Mutations in a minibinder against an actinomycete heme-binding protein

The target is a heme-binding protein from Actinomycetes.

Target sequence: MDAFQKLKKFADVCEEVAAARGIPICVTVLDAHNNPVLLHRMPGSGIITLEMAERKAYTSVALGCETYALKAGIQPGQPLYSLTTSSSRLIAFGGGTCVRFGSEVFGIGISGGPTEVEDMEILRDARIKFGDGEWAPDSMGTD

Starting binder sequence: GLDPLEQALLDELLATGGFHLGVIDNRQVIVTPDPDDPNLVYILVERRESPDDFEAEAEFAVYDKETDEVRPIEMEDLPPGVSLG

Co-folded model of the target and the binder:
């Protein structure tokens, strides 16, 4: 199964996990060159989910981490404090991660939960269920 | 309630219409319109109190365009179909 087919399957798993929770989501995948790979919007997901999912995918692939992991670094006195402005595409908000399949890296963003917590839980559960890929370290403290 | 920086950021987000998240200093503000009531906008504010605070303080609110009021709410008060995540 090539990387594109794996990403399609992973997006389906995300939507399945989200649907079981009653949470319609948007899933966005970007490659390492910031090209869109797929964008799936479940019926009923809100209009902001397109922007949020895309920014989470962008941020995770650009920085090589889960988007939640950036929250500490943007605090006053921390290295990334000046990371974002209103014009910045970067987002220090949970629900984004990155994955490697072979030599290819992709950013994945999910938006649709009431807060970032639900988005992060859906991503984690989907990743565990999918079982393939080399993922960014998990921010939810499963280690 | 919103502090003056948070209010200014909310005003900018409402005016541009195309941005749903803004950051200023140690605040992050997310807005989403109510899907059924064009007068209502839901708000999530995250505030960082110090460089060592890894758990930002989060507050939910709703802005009513008809009354020009921002009032605090709980997460459980978000209607179906509203997402701030």
């Amino acid at each position: 199964m090539d990387a594109f087919q794996k990403l399609k399957k992973f997006a389906d798993v995300c939507e399945e996990v989200a649907a079981a929770r009653g949470i319609p989501i948007c899933v966005t995948v970007l490659d390492a060159h910031n090209n869109p790979v797929l964008l799936h919007r479940m019926p009923g997901s809100g209009i902001i989910t397109l922007e949020m999912a895309e920014r989470k995918a962008y941020t995770s692939v650009a920085l090589g981490c889960e988007t939640y992991a950036l929250k500490a670094g943007i605090q006053p006195g921390q290295p990334l404090y000046s990371l974002t402005t209103s014009s910045s595409r970067l987002i220090a908000f949970g629900g984004g991660t990155c994955v490697r399949f072979g030599s290819e890296v992709f950013g994945i963003g999910i938006s649709g939960g009431p807060t970032e917590v639900e988005d992060m839980e859906i991503l984690r559960d989907a990743r565990i269920k999918f079982g393939d890929g080399e993922w960014a370290p998990d921010s939810m403290g499963t280690d | 309630g919103l502090d003056p920086l948070e209010q200014a950021l909310l005003d900018e987000l409402l005016a541009t219409g195309g941005f749903h998240l803004g950051v200023i200093d140690n605040r992050q503000v997310i807005v989403t319109p109510d899907p059924d009531d064009p007068n209502l906008v839901y708000i999530l504010v995250e505030r960082r109190e110090s460089p060592d605070d890894f758990e930002a303080e989060a507050e939910f609110a709703v802005y009513d365009k008809e009354t020009d009021e921002v009032r605090p709410i709980e997460m459980e008060d978000l209607p179906p179909g509203v997402s701030l995540g």

All structures and binding effects described here are predictions from computer-built interfaces, not measurements.

The first mutant carries S50D and G85V. Binder loop residue S50 has no steady contact, while the C-terminal G85 hydrogen-bonds through its backbone to target S111 and G113. Against the reference (the best design so far, here the starting binder), the mutant loses on predicted affinity. It has no reliable pose. Valine may crowd the close backbone approach that glycine allows, but the two mutations cannot be separated.

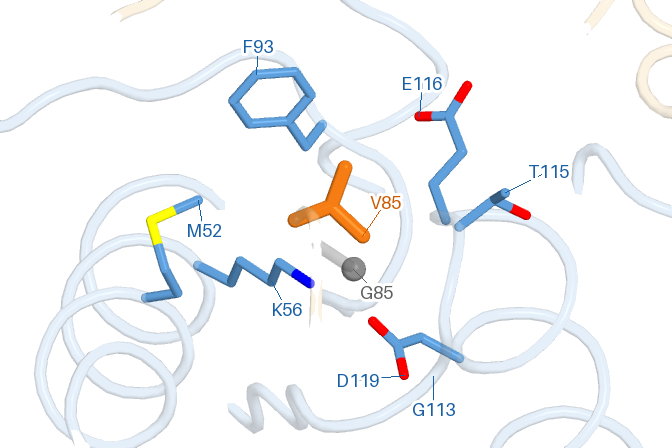
G85V near target K56, F93, G113 and T115, with the old side chain gray, the new one orange and target residues blue. In every panel, a dashed line is a polar contact in that particular model; only those that persist from model to model count as bonds in the text.

Mutant 2 combines the loop mutations F54D, S83A and L84I. F54 makes no steady contact, S83 rests on target G112, and L84 forms a backbone hydrogen bond with target P114. In the prediction, this mutant probably binds less strongly. Its placement is uncertain, so a disturbed C-terminal tail is only one possible cause.

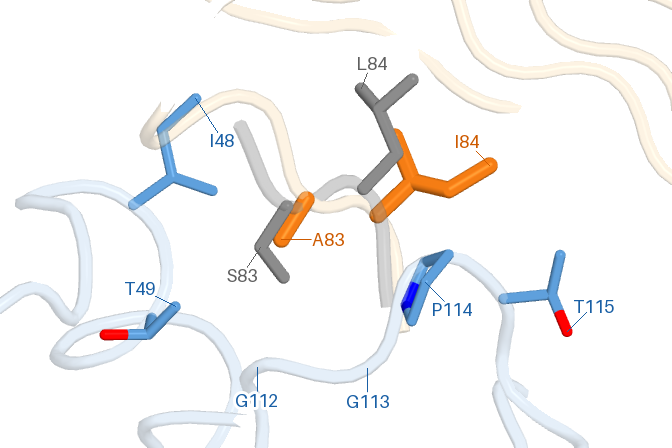
L84I and S83A near target I48, T49 and G112 to T115.

Mutant 3 carries L21V, V23S and G85N. In one binder loop, L21 packs against target I91 and V23 grazes target T84; G85 makes the backbone bonds already described. Introduced into the reference, these mutations produce a predicted loss in binding. No dependable pose emerges. Both replacements of G85 accompany losses, which suggests a preference for glycine, though neither is tested alone.

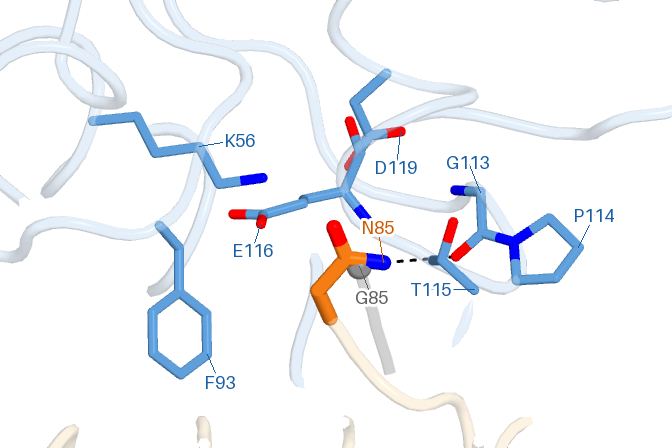
G85N near target K56, F93, G113 and D119.

Mutant 4 is H20I, at a loop position with no steady contact. Grafting it onto the reference leaves the modelled grip on the target about the same. The isoleucine lies against target helix residues I48, E51 and M52, a largely nonpolar patch, but these contacts bring no clear benefit and the mutation is not kept.

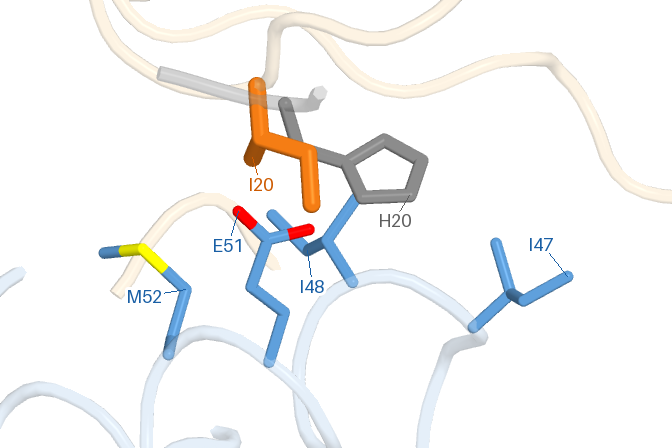
H20I near target I47, I48, E51 and M52.

Mutant 5 combines D25E, L44Q and L84F. Neither D25, in a loop, nor L44, in the binder's second strand, steadily touches the target, while L84 bonds to the backbone of target P114. Next to the reference, the mutant is predicted to bind about equally well. Its pose is too uncertain to interpret, and the reference stands.

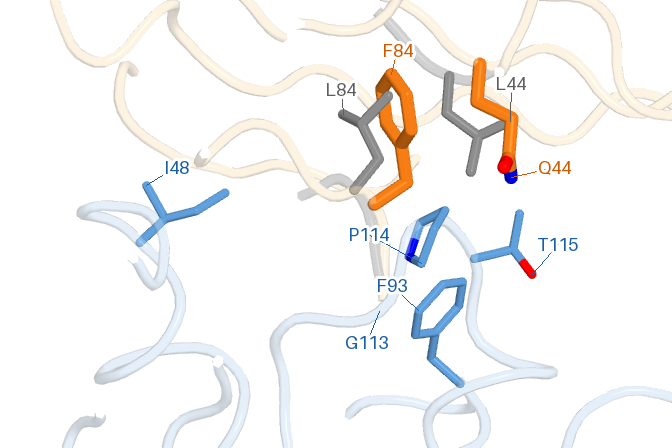
L84F and L44Q near target I48, F93, P114 and T115.

Mutant 6 is T32S, in the first strand, where threonine packs against target I48. As modelled, it looks like a better binder and becomes the reference. Serine still touches I48, while binder P51 gains contacts with target Q75 and Q78, and binder L78 with target P114. Removing a methyl group may let the binder settle more closely.

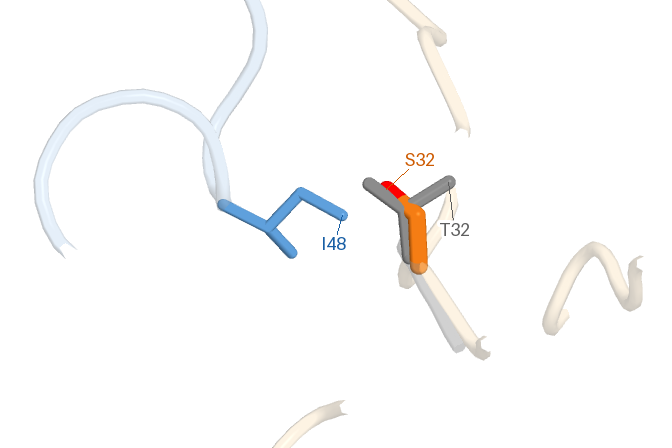
T32S beside target I48.

Mutant 7, S32A, removes the hydroxyl from that same side chain on target I48. Against the reference, it loses on predicted affinity. Alanine keeps the contact, but the interface shifts. Binder F19 reaches target M52 and I91, binder Q28 trades a hydrogen bond to target A92 for one to K71, binder I30 leaves target F93, and the salt bridge from binder E46 to target K71 breaks. Smallness alone seems insufficient, so the hydroxyl may help set the pose.

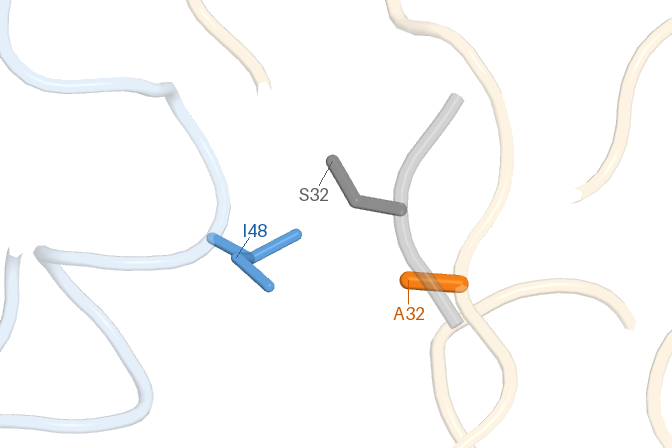
S32A beside target I48.

Mutant 8 is A58Y, in the third strand, where alanine has no steady contact. The model indicates that it probably binds more strongly, and it becomes the reference. Tyrosine packs along target T115, E116 and V117, where a loop enters a helix, and hydrogen-bonds to E116. Binder F60 also reaches target P114, although binder P51 loses target Q78. The ring plausibly spans a gap that alanine cannot, while offering a polar tip to the glutamate.

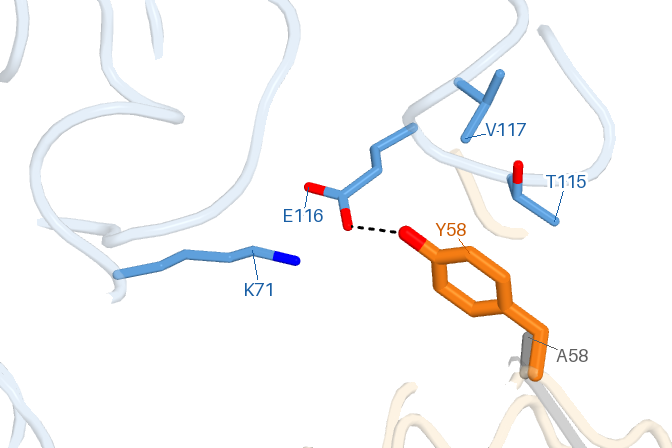
A58Y near target K71, T115, E116 and V117.

Mutant 9 is I24E, at a loop position without steady contact. Introduced into the reference, it produces no net change in predicted binding and is set aside. The glutamate finds no partner either. Contacts of binder F19 with target M52 and I91, and of binder F54 with target Y68, appear without evident benefit.

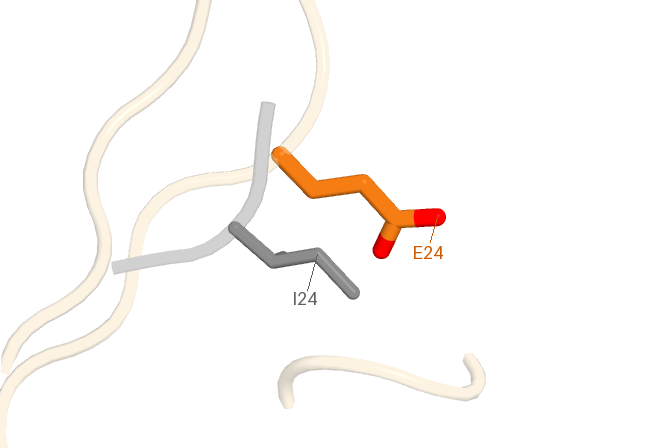
I24E, with no target residue close enough to be drawn.

Mutant 10 combines H20I, I24E and S50D, all at loop positions lacking steady contacts. Grafting them onto the reference loosens its predicted grip. I20 only brushes target R55, and neither acid engages the target. S50D is suspect because the other two were neutral singly, but it is never isolated, and the contacts do not explain the loss.

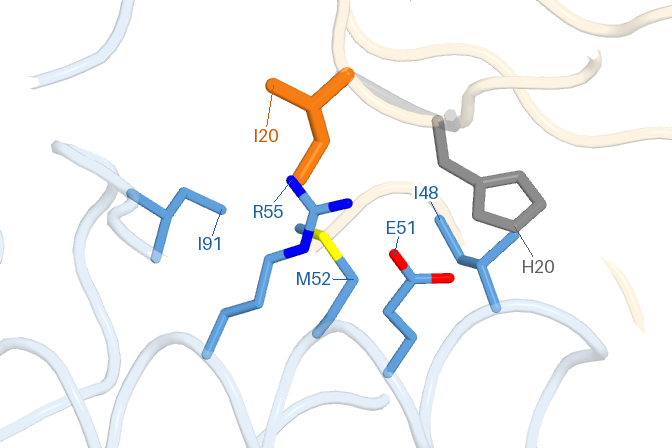
H20I near target I48, E51, M52, R55 and I91.

Mutant 11 is L21V, at a loop leucine that no longer has a steady contact in the reference. Next to the reference, it is expected to bind worse. Valine skims target T84 and I91, and binder F19 gains target M52. These contacts offer no clear explanation.

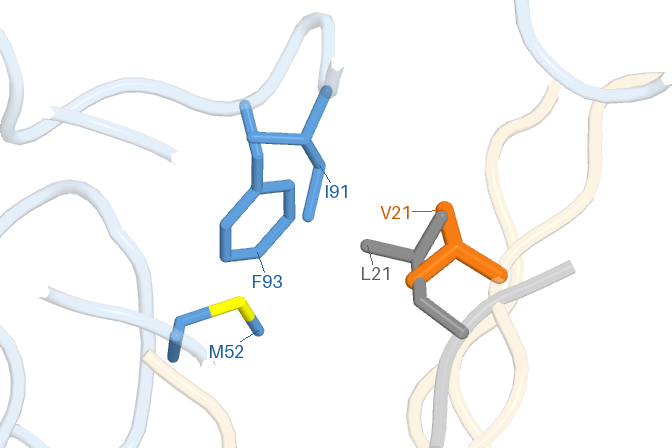
L21V near target M52, I91 and F93.

Mutant 12 is F60L, in the third strand, where phenylalanine packs against target P114 and T115. In the model it looks like a far worse binder. Leucine holds neither contact. Binder V23 and P51 also lose target I74 and Q75, respectively, while binder N26 gains target P76. Aromatic rings stack well on proline, and this one probably anchors the wider interface.

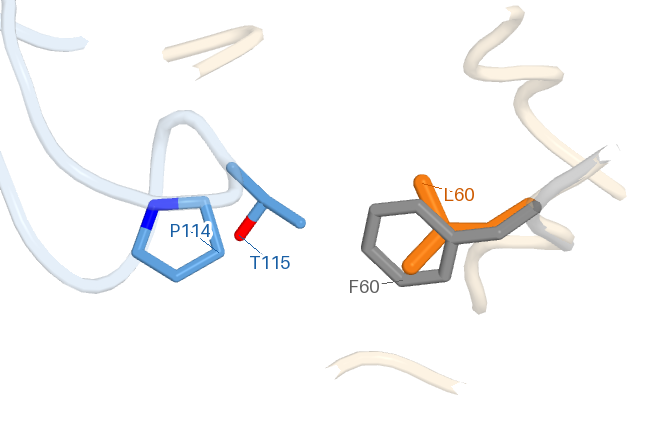
F60L beside target P114 and T115.

Mutant 13 combines the loop mutations I24E and E55D with I43V in the second strand; none of the original residues has a steady contact. Against the reference, it wins on predicted affinity, and all three mutations are carried forward. E24 now packs against target P76 and hydrogen-bonds to target Y81, while V43 and D55 remain unengaged. Binder H20 gains target M52 and F93, binder F54 gains target Y68, and binder V23 loses target I74. Since I24E alone was neutral, the gain may depend on the combination.

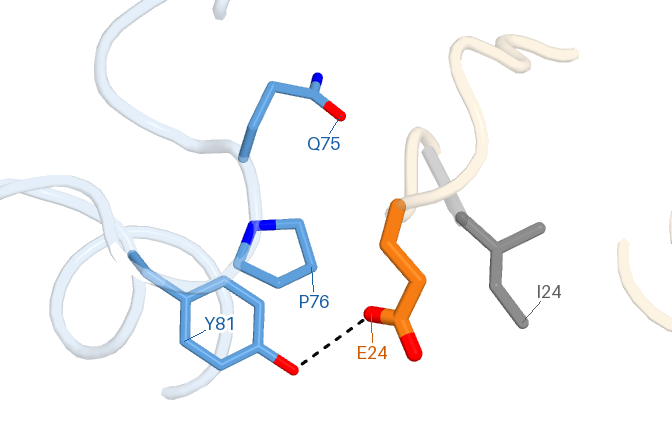
I24E near target Q75, P76 and Y81, with the old binder laid onto the new pose.

Mutant 14 pairs H20I with L21T. H20 now packs against target M52, I91 and F93, whereas L21 has no steady contact. By prediction, the mutant probably binds more strongly, and it becomes the reference. I20 keeps the same partners and T21 stays unengaged, while binder V23 and Q28 gain contacts with target K71. Isoleucine plausibly suits this hydrophobic cluster, but H20I did not help in earlier settings, so neither mutation can take sole credit.

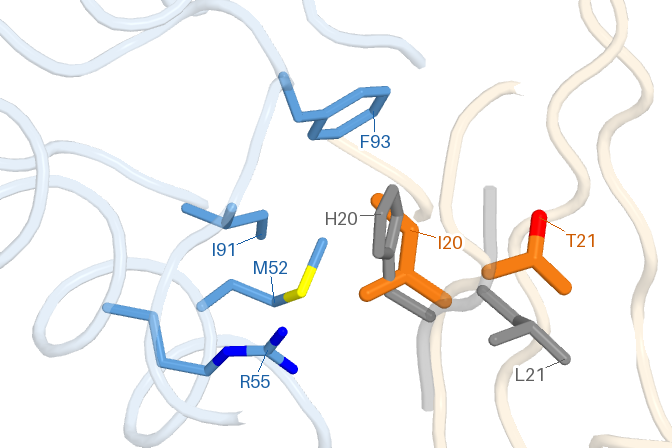
H20I and L21T near target M52, R55, I91 and F93.

Mutant 15 is V23S, at a loop valine now lying against target K71, I74 and Q75. Introduced into the reference, it produces no net change in computed binding and is not retained. The packing gives way to a hydrogen bond from the binder backbone to Q75, which may compensate.

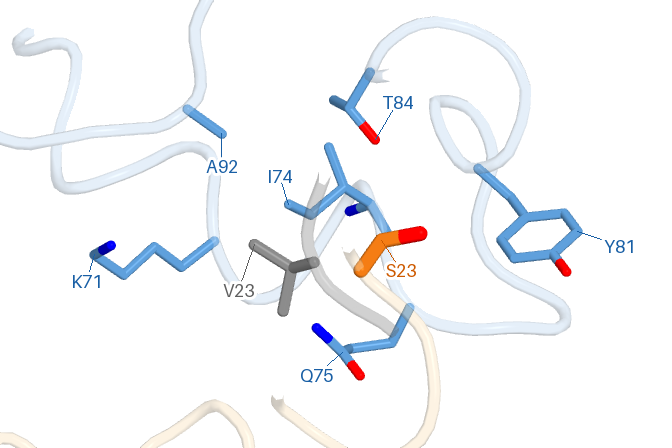
V23S near target K71, I74 and Q75.

Mutant 16 carries the loop mutations F19W and S83H. F19 packs against target I48 and E51, and S83 against target G112. Grafting the pair onto the reference greatly loosens its predicted grip. W19 keeps only I48, while H83 touches target P24, G46 and G112 and hydrogen-bonds to the G112 backbone. Either larger side chain may fit poorly despite the added contacts.

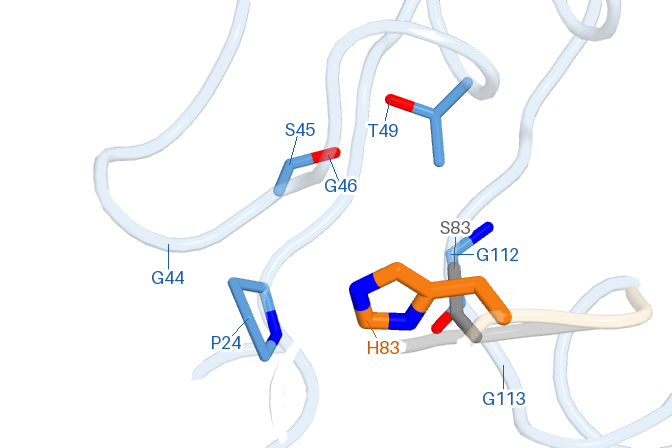
S83H near target P24, G46, G112 and G113.

Mutant 17 combines the strand mutations S32M and L44F. S32 touches target I48, and L44 now packs against target T115. Next to the reference, the mutant is predicted to bind far worse. It has no trustworthy pose. Crowding at position 32 would fit the advantage of serine over threonine, but L44F may also contribute.

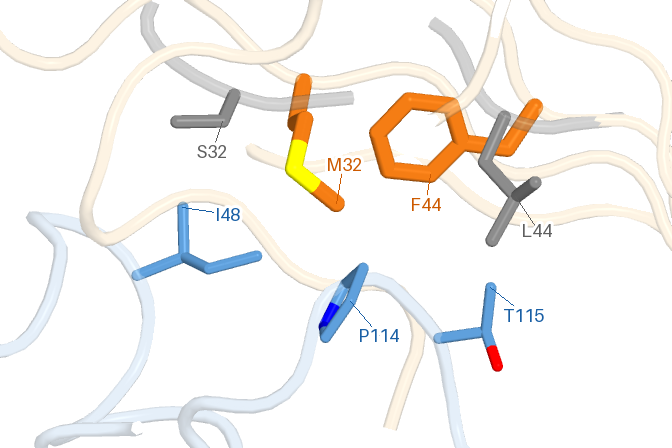
S32M and L44F near target I48, P114 and T115, with the mutant laid onto the earlier design's pose.

The best design is mutant 14, which carries H20I, L21T, I24E, T32S, I43V, E55D and A58Y. It has a confidently modelled interface and is predicted to bind far better than the starting binder.

Final binder sequence: GLDPLEQALLDELLATGGFITGVEDNRQVIVSPDPDDPNLVYVLVERRESPDDFDAEYEFAVYDKETDEVRPIEMEDLPPGVSLG

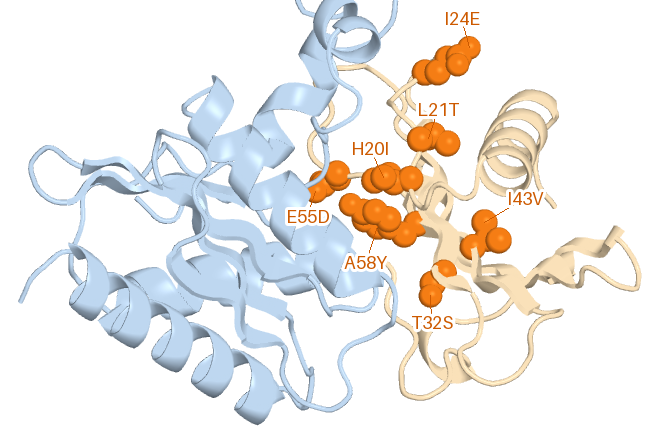
The final complex, with the target pale blue, the binder pale orange and side chains that differ from the start as orange spheres.

The predictions favor aromatic side chains against target P114 to V117: phenylalanine at binder position 60, and at 58 a tyrosine that also hydrogen-bonds to E116. Beside target I48, they favor a small, hydroxyl-bearing serine at binder position 32. With less certainty, they support isoleucine at 20, together with T21, against target M52, I91 and F93, and a tail ending in G85 whose backbone bonds to target S111, G113 and P114. Binder Q28 and E46 supply polar partners for target K71, although neither is varied, and position 23 accepts valine or serine. The predictions argue against F60L, S32A and L21V individually and, from combined mutants only, against S50D, replacement of G85, and added bulk at positions 19, 32, 44 and 83.